User: The target is acyl-coenzyme A thioesterase 13-like from Rhagoletis zephyria: MQIHFKAAPEHLNRGGFLHGGFTATIVDIVTTYALMSQPCQPGVSVDLHVTYLKAAKEGDDIFVAANTLRTGKKLAFIECVLQKHDGTIIVKGCQTKFIDL

The starting nanobody, numbered sequentially, is: QVQLQESGGGLVQAGDSLRLSCAASGRTSSLEMAGWFRQAPGKEREFVAGINLRFGLAHYADFVKGRFTISRDNVKNTVYLQMNSLKPEDTAVYYCAASPEDGKYAREENYDYWGQGTQVTVSS

Backbone model:
């Protein structure tokens, strides 16, 4: 499954970066999508780390890839990358989730 | 509760484009995800594309390969499927679906509301 969105003016701050809150929410949502491909509950967030690397322009196609790195009994670890069409990485994220329910 | 109505289907030639629309009415503010499924004669219904309505995150089946684009207009409560480079294999009834819960987009059981479907026929 391929995940994508188009950068719009409401997604960008004045410096041309994705808004911090919007981006953190995307990372949270997409890493949860990746975890739900596993036979486990979506869990609750323990921590969320987002690194803002490069700007995006209005109209850029942003592709989102997430991978579950490890699923233990209580904790799951998921990573996420946002890239432009040309492969430029603009955001890296990761999340730890508590899944013992 | 929520009613979904598809439109935009029809008969086209291979290589043509079509845009499908799915208009939602009723308690639409509760919806969190929408999707398009299709069913060809004699086949199981299959996921085509889905969208997170709040953030516009689009999800595509692998066979789409960039040919289709899902979008939404939350002011009009409408979801679109732009289908380009159509092939005879795309001939199917296309169904719009929606749910008040964000979830696994390719799973039919995660969608609470369904339209009646619109026929798309692609001739060679």
């Amino acid at each position: 499954m391929q995940i994508h969105f188009k950068a719009a003016p409401e997604h960008l701050n004045r410096g041309g970066f994705l808004h911090g809150g919007f981006t953190a929410t995307i990372v949270d949502i997409v890493t949860t999508y990746a975890l739900m491909s596993q036979p486990c509950q979506p869990g609750v967030s323990v921590d969320l780390h987002v690194t803002y690397l490069k700007a995006a322009k209005e109209g850029d196609d942003i592709f989102v890839a997430a991978n579950t790195l490890r699923t233990g009994k209580k904790l799951a670890f998921i990573e996420c990358v946002l890239q432009k069409h040309d492969g430029t990485i603009i955001v890296k994220g990761c999340q730890t989730k508590f899944i013992d329910l | 509760q929520v009613q979904l109505q598809e439109s935009g289907g029809g008969l086209v030639q291979a290589g043509d484009s079509l845009r499908l629309s799915c208009a939602a009415s009723g308690r639409t503010s509760s919806l969190e995800m929408a999707g398009w499924f299709r069913q060809a004669p004699g086949k199981e219904r299959e996921f085509v594309a889905g969208i997170n309505l709040r953030f516009g995150l689009a999800h595509y089946a692998d066979f789409v390969k960039g040919r289709f684009t899902i979008s939404r207009d939350n002011v009009k409560n409408t979801v679109y499927l732009q289908m380009n480079s159509l092939k005879p294999e795309d001939t199917a009834v296309y169904y719009c679906a929606a749910s008040p819960e964000d979830g696994k987009y390719a799973r039919e059981e995660n969608y609470d509301y369904w339209g009646q479907g619109t026929q798309v026929t692609v001739s060679s």

All structures and outcomes here are computed, not measured.

Tell me whether the nanobody substitutions N52M, F55P, D102V and Y105E together improve or worsen binding.

Expert: Predicted binding is far worse. N52 in CDR2, and D102 and Y105 in CDR3, originally hydrogen-bond to target Y33, while F55 rests on helical target residues F22, T25, I26 and I29. The mutant has no reliable pose, and no single substitution can be blamed.

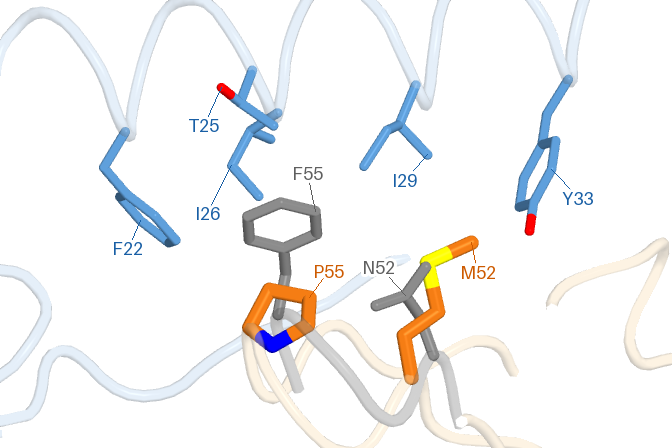
F55P and N52M near target F22, T25, I26, I29 and Y33, with old side chains gray, new ones orange and target residues blue. Throughout, dashed lines are the polar contacts of just the one model drawn; the text follows the consensus of the predictions, so the two can differ.

User: Would dropping A58T from the panel mean missing a better binder?

Expert: Yes, it is predicted to bind better and becomes the incumbent. This CDR2 position already pairs backbone to backbone with H4 on a target strand. Threonine adds hydrogen bonds to H4's backbone and side chain, which may help here. Binder H59 also gains one to target Q2's backbone, though it loses contact with Y33, as binder F55 does with I26.

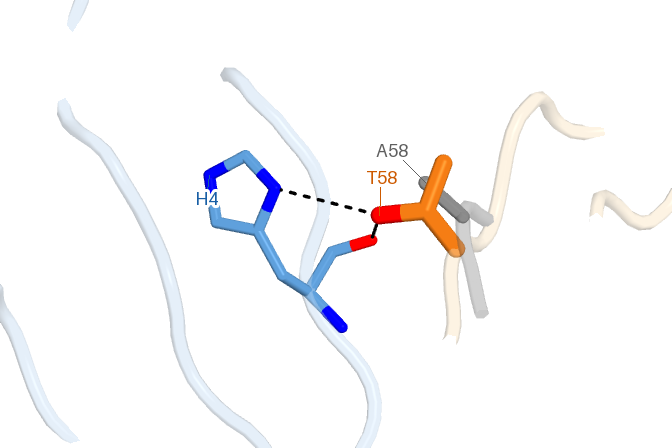
A58T beside target H4.

User: Explain briefly how D102N changes binding.

Expert: It sharply erodes predicted binding. Aspartate lies against target Y33 and hydrogen-bonds to it, whereas asparagine yields no dependable pose. The two are similar in size, so the negative charge or the pair of acceptor oxygens probably matters.

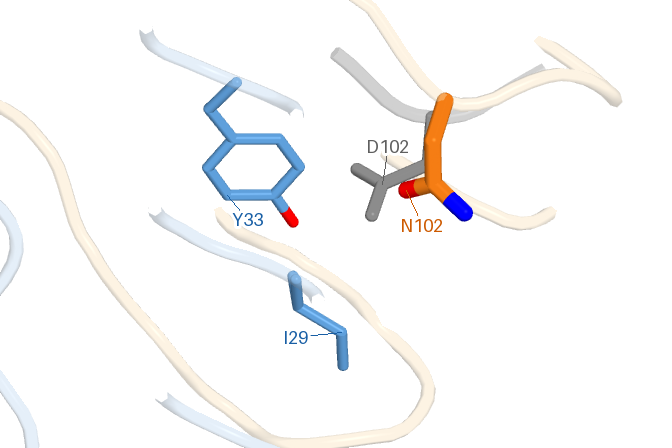
D102N laid onto the incumbent's pose, near target I29 and Y33.

User: Does combining F55Y, T58A, D102I and R107P leave binding unchanged?

Expert: No, modelled binding goes down. Beforehand, F55 covers target F22, T25 and I29, T58 bonds to H4, D102 bonds to Y33, and R107 in CDR3 grazes S37. The pose shifts, none of the replacements holds a steady contact, and binder Y105 loses its bond to Y33. Their separate effects are unknown.

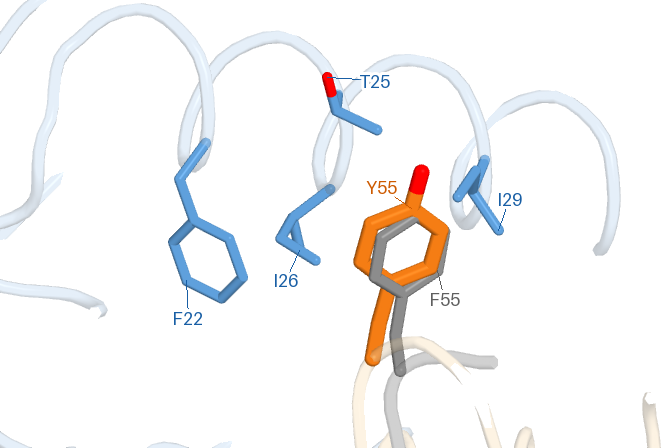
F55Y near target F22, T25, I26 and I29.

User: Is D102L better or worse than the incumbent?

Expert: Far worse in the predictions, with no credible pose. Leucine has roughly aspartate's branched shape but cannot hydrogen-bond to target Y33, again suggesting that shape alone is insufficient.

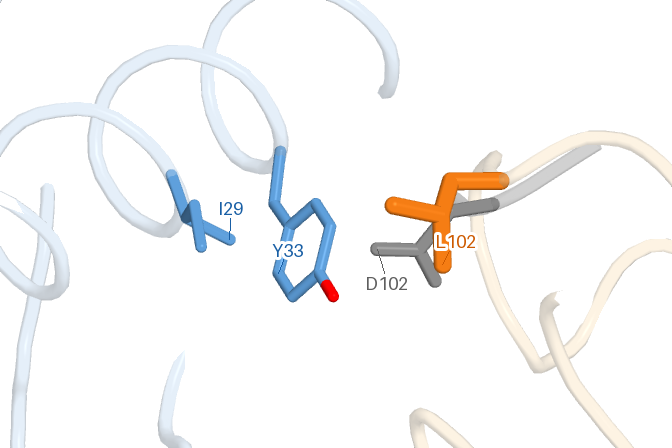
D102L laid onto the incumbent's pose, near target I29 and Y33.

User: If I skip K104W, do I miss a better binder?

Expert: Yes, predicted binding is far better, making this the incumbent. Lysine at this CDR3 position lies against target M36 alone. Tryptophan also reaches M1, Y33 and S37, so its broad ring plausibly buries a largely nonpolar patch between strand and helix.

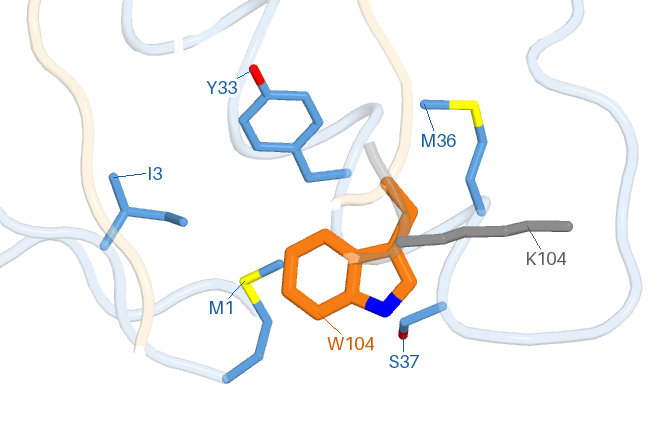
K104W among target M1, I3, Y33, M36 and S37.

User: What does S99A do to binding?

Expert: It leaves computed binding about as is, and the incumbent stays. Neither serine nor alanine at this CDR3 position makes lasting contact with the target.

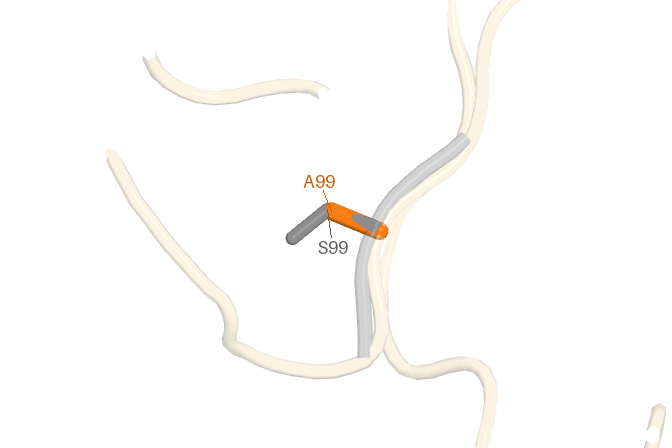
S99A, with no target residue close enough to draw.

User: Does Y105N leave binding unchanged?

Expert: No, predicted binding falls steeply. The binder's tyrosine lies against target Y33 and hydrogen-bonds to it, while asparagine keeps no steady contact. It is probably too short and polar to replace the ring.

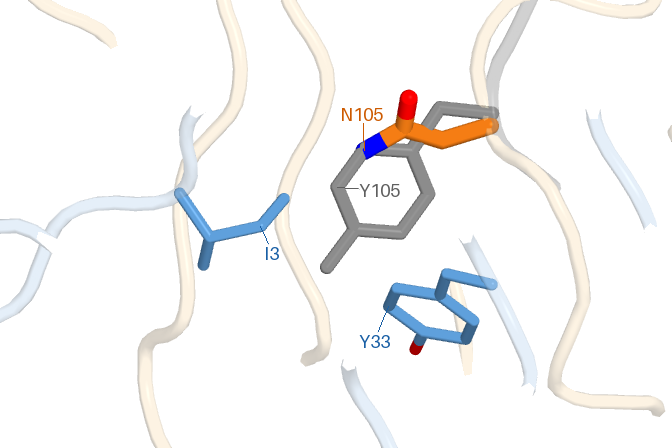
Y105N near target I3 and Y33.

User: Tell me how M33I, S99A, G103M and R107Y together compare with the incumbent.

Expert: Predicted binding is better, and the new incumbent carries all four. In CDR3, M103 settles against target M36, which glycine only brushed. Y107 trades arginine's hydrogen bonds to the backbone of target M36 and Q38 for one to S37's backbone, and rests on S37 and loop residue P39. Binder I33 in CDR1 newly grazes target Y33, while A99 still makes no steady contact.

Meanwhile, binder W104 gains I3 but leaves M36, and binder Y105 loses its hydrogen bond to Y33. The added nonpolar contact may explain the gain, but no substitution earns individual credit.

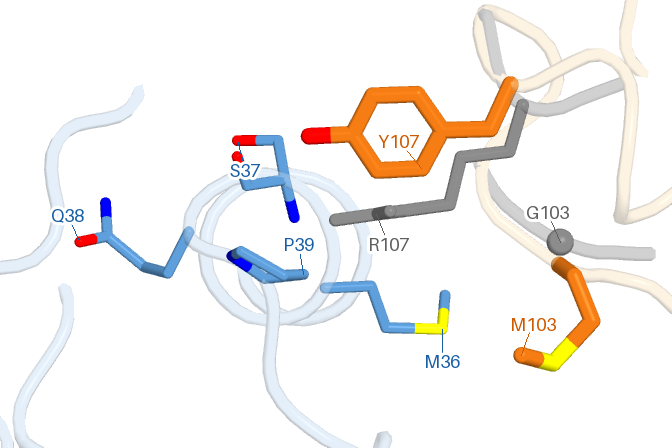
R107Y and G103M beside target M36, S37, Q38 and P39.

User: I'm tempted to drop D102I. Would I lose a better binder?

Expert: No, its predicted binding is far weaker. Isoleucine still lies against target Y33 but loses the hydrogen bond, suggesting that nonpolar contact cannot replace aspartate's polar interaction.

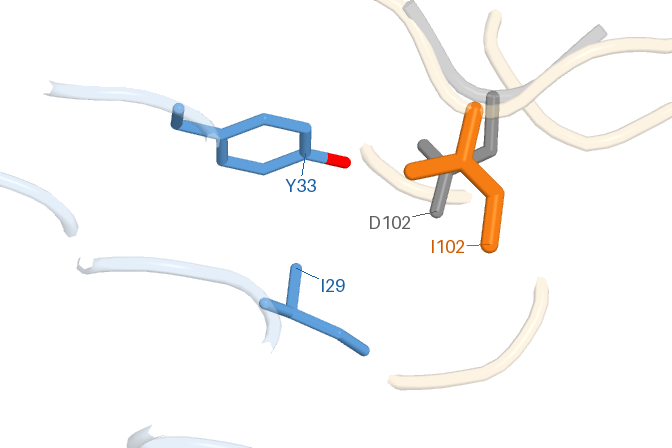
D102I near target I29 and Y33.

User: How do I33V, G56R, T58P and D102L together change binding?

Expert: They severely erode modelled binding. In the incumbent, I33 grazes target Y33, G56 in CDR2 brushes H4 and F5, T58 bonds to H4 and D102 bonds to Y33. The mutant finds no reliable pose. D102L, very damaging alone earlier, could suffice, though proline also lacks the backbone NH used in strand pairing.

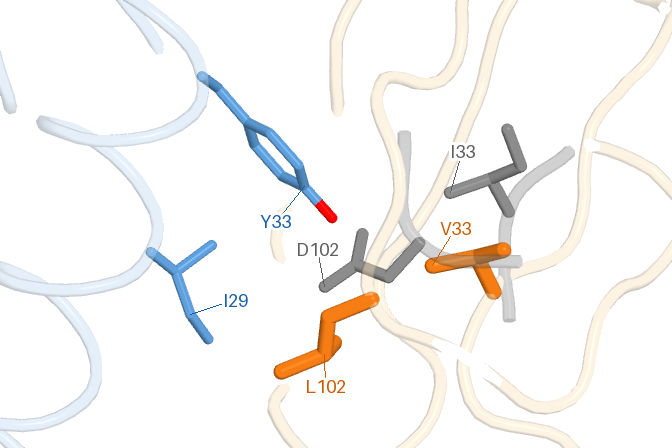
D102L and I33V near target I29 and Y33.

User: Does Y105F leave binding unchanged?

Expert: Yes, essentially unchanged in the predictions, so the incumbent keeps tyrosine. Both rings rest on target Y33. The hydroxyl no longer bonds to that residue in the incumbent, which probably explains why it is dispensable.

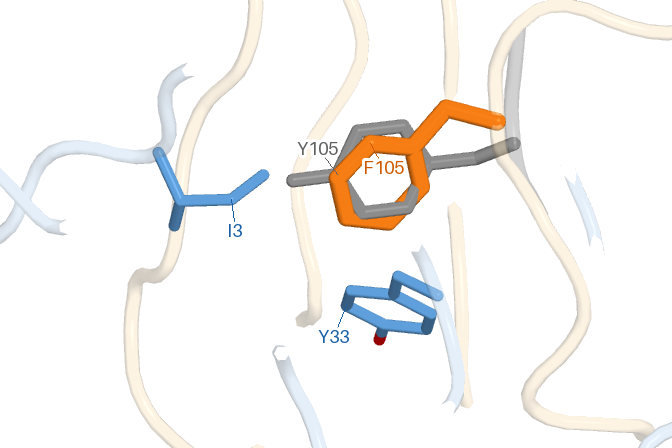
Y105F near target I3 and Y33.

User: Does W104T leave binding better or worse?

Expert: Far worse, by prediction. Tryptophan spans target M1, I3, Y33 and S37. Threonine touches Y33 and M36 and hydrogen-bonds to S37, but misses M1 and I3. Although binder H59 picks up M1, these contacts apparently cannot replace the large ring bridging helix and strand.

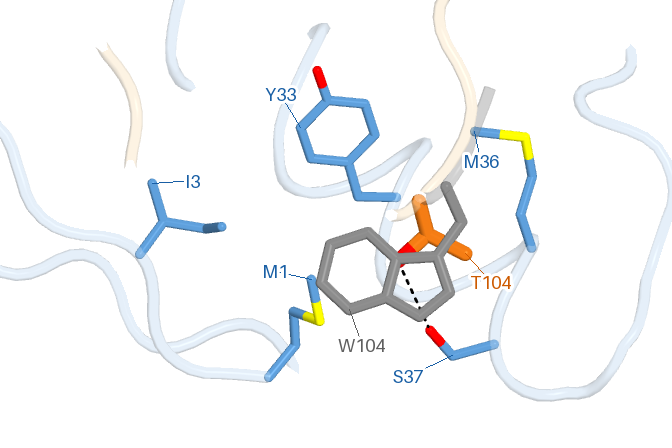
W104T among target M1, I3, Y33, M36 and S37.

User: Would leaving out Y105W cost me a better binder?

Expert: No, predicted binding declines. Tryptophan keeps the contact with target Y33 and adds I3, but binder F55 loses T25 and binder L57 loses I29. The bulkier ring may nudge CDR2 off the helix.

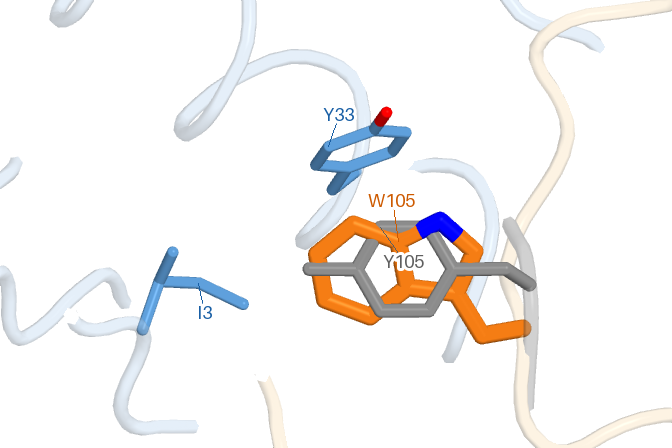
Y105W near target I3 and Y33.

User: Explain how L57S, T58D, Y105Q and Y107W together change binding.

Expert: Computed binding drops sharply. In the incumbent, L57 in CDR2 nestles among target I3, F5, I26 and I29, T58 bonds to H4, Y105 meets Y33, and Y107 covers S37 and P39. No trustworthy pose remains. Making positions 57 and 105 polar is a plausible cause, but the effects cannot be separated.

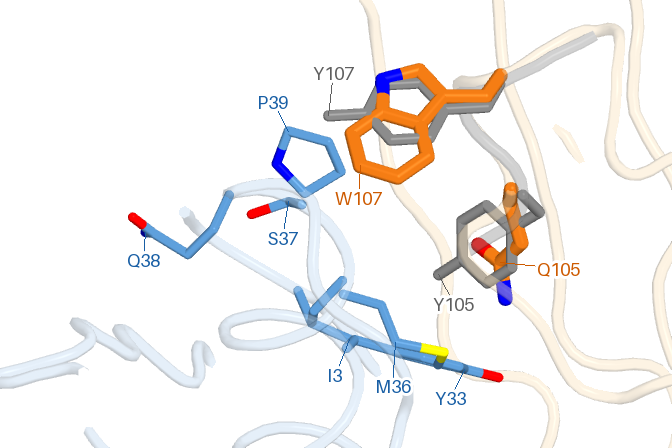
Y107W and Y105Q laid onto the incumbent's pose, near target I3, Y33, S37 and P39.

User: Does T58A alone leave binding unchanged?

Expert: Yes, predicted binding is about equal, and T58 stays. Alanine preserves the backbone pairing with target H4 and loses only threonine's extra bond to that backbone. Threonine's earlier bond to the H4 side chain is already absent in the incumbent, so its benefit may depend on the surrounding design.

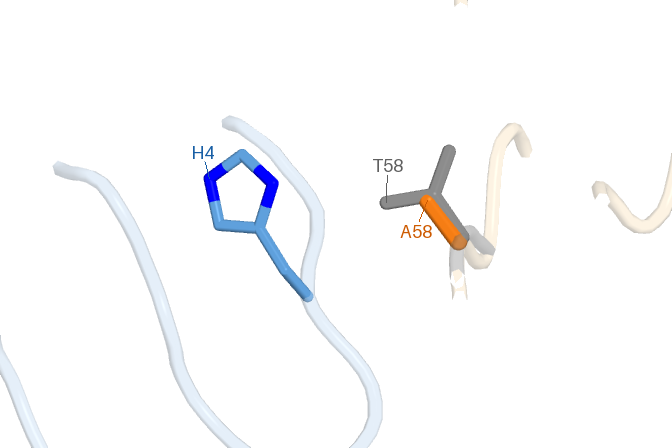
T58A beside target H4.

User: Tell me whether L57Y binds better or worse than the incumbent.

Expert: It is predicted to bind far worse, with no dependable pose. Leucine fits between target I3 and F5 on the strand and I26 and I29 on the helix. Tyrosine is probably too large for that hydrophobic space, and its hydroxyl may lack a partner.

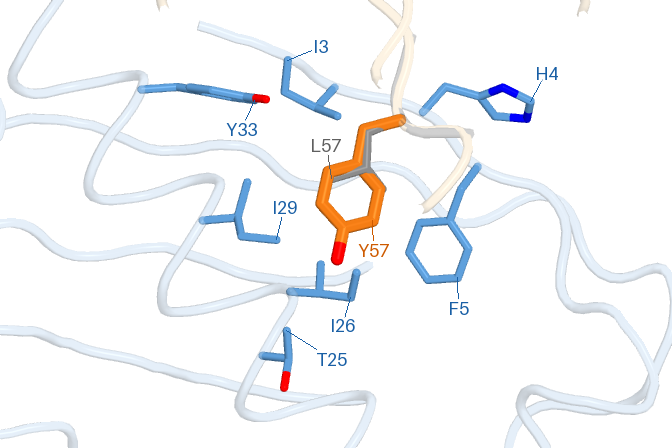
L57Y laid onto the incumbent's pose, near target I3, F5, I26 and I29.

User: Which design is best overall?

Expert: The one carrying M33I, A58T, S99A, G103M, K104W and R107Y. It has a confidently modelled interface and is predicted to bind far better than the start: QVQLQESGGGLVQAGDSLRLSCAASGRTSSLEIAGWFRQAPGKEREFVAGINLRFGLTHYADFVKGRFTISRDNVKNTVYLQMNSLKPEDTAVYYCAAAPEDMWYAYEENYDYWGQGTQVTVSS

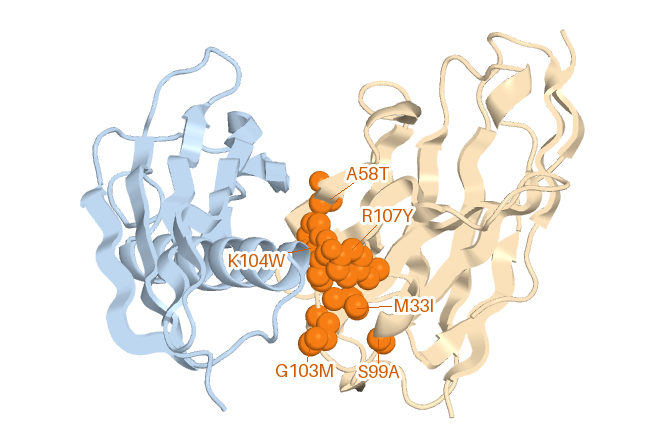
The final complex, with the target pale blue, the binder pale orange and side chains that differ from the start as orange spheres.

User: What does this target want from a binder?

Expert: The predictions favor aspartate at binder position 102, hydrogen-bonding to target Y33, and tryptophan at 104, bridging Y33 and S37 to M1 and I3. Position 105 suits a single aromatic ring against Y33, either tyrosine or phenylalanine.

In CDR2, they favor leucine at 57 among the target's hydrophobic side chains, and backbone pairing with H4 at 58, where threonine or alanine serves in the final design. Binder N52 bonds to Y33, F55 covers the helix from F22 to I29, and H59 meets Q2 and I3, though none is tested alone. M103 and Y107 extend the interface over target M36, S37 and P39, with support only as part of a group.

The predictions argue against asparagine or aliphatic residues at 102, a small side chain at 104, asparagine or tryptophan at 105, and tyrosine at 57.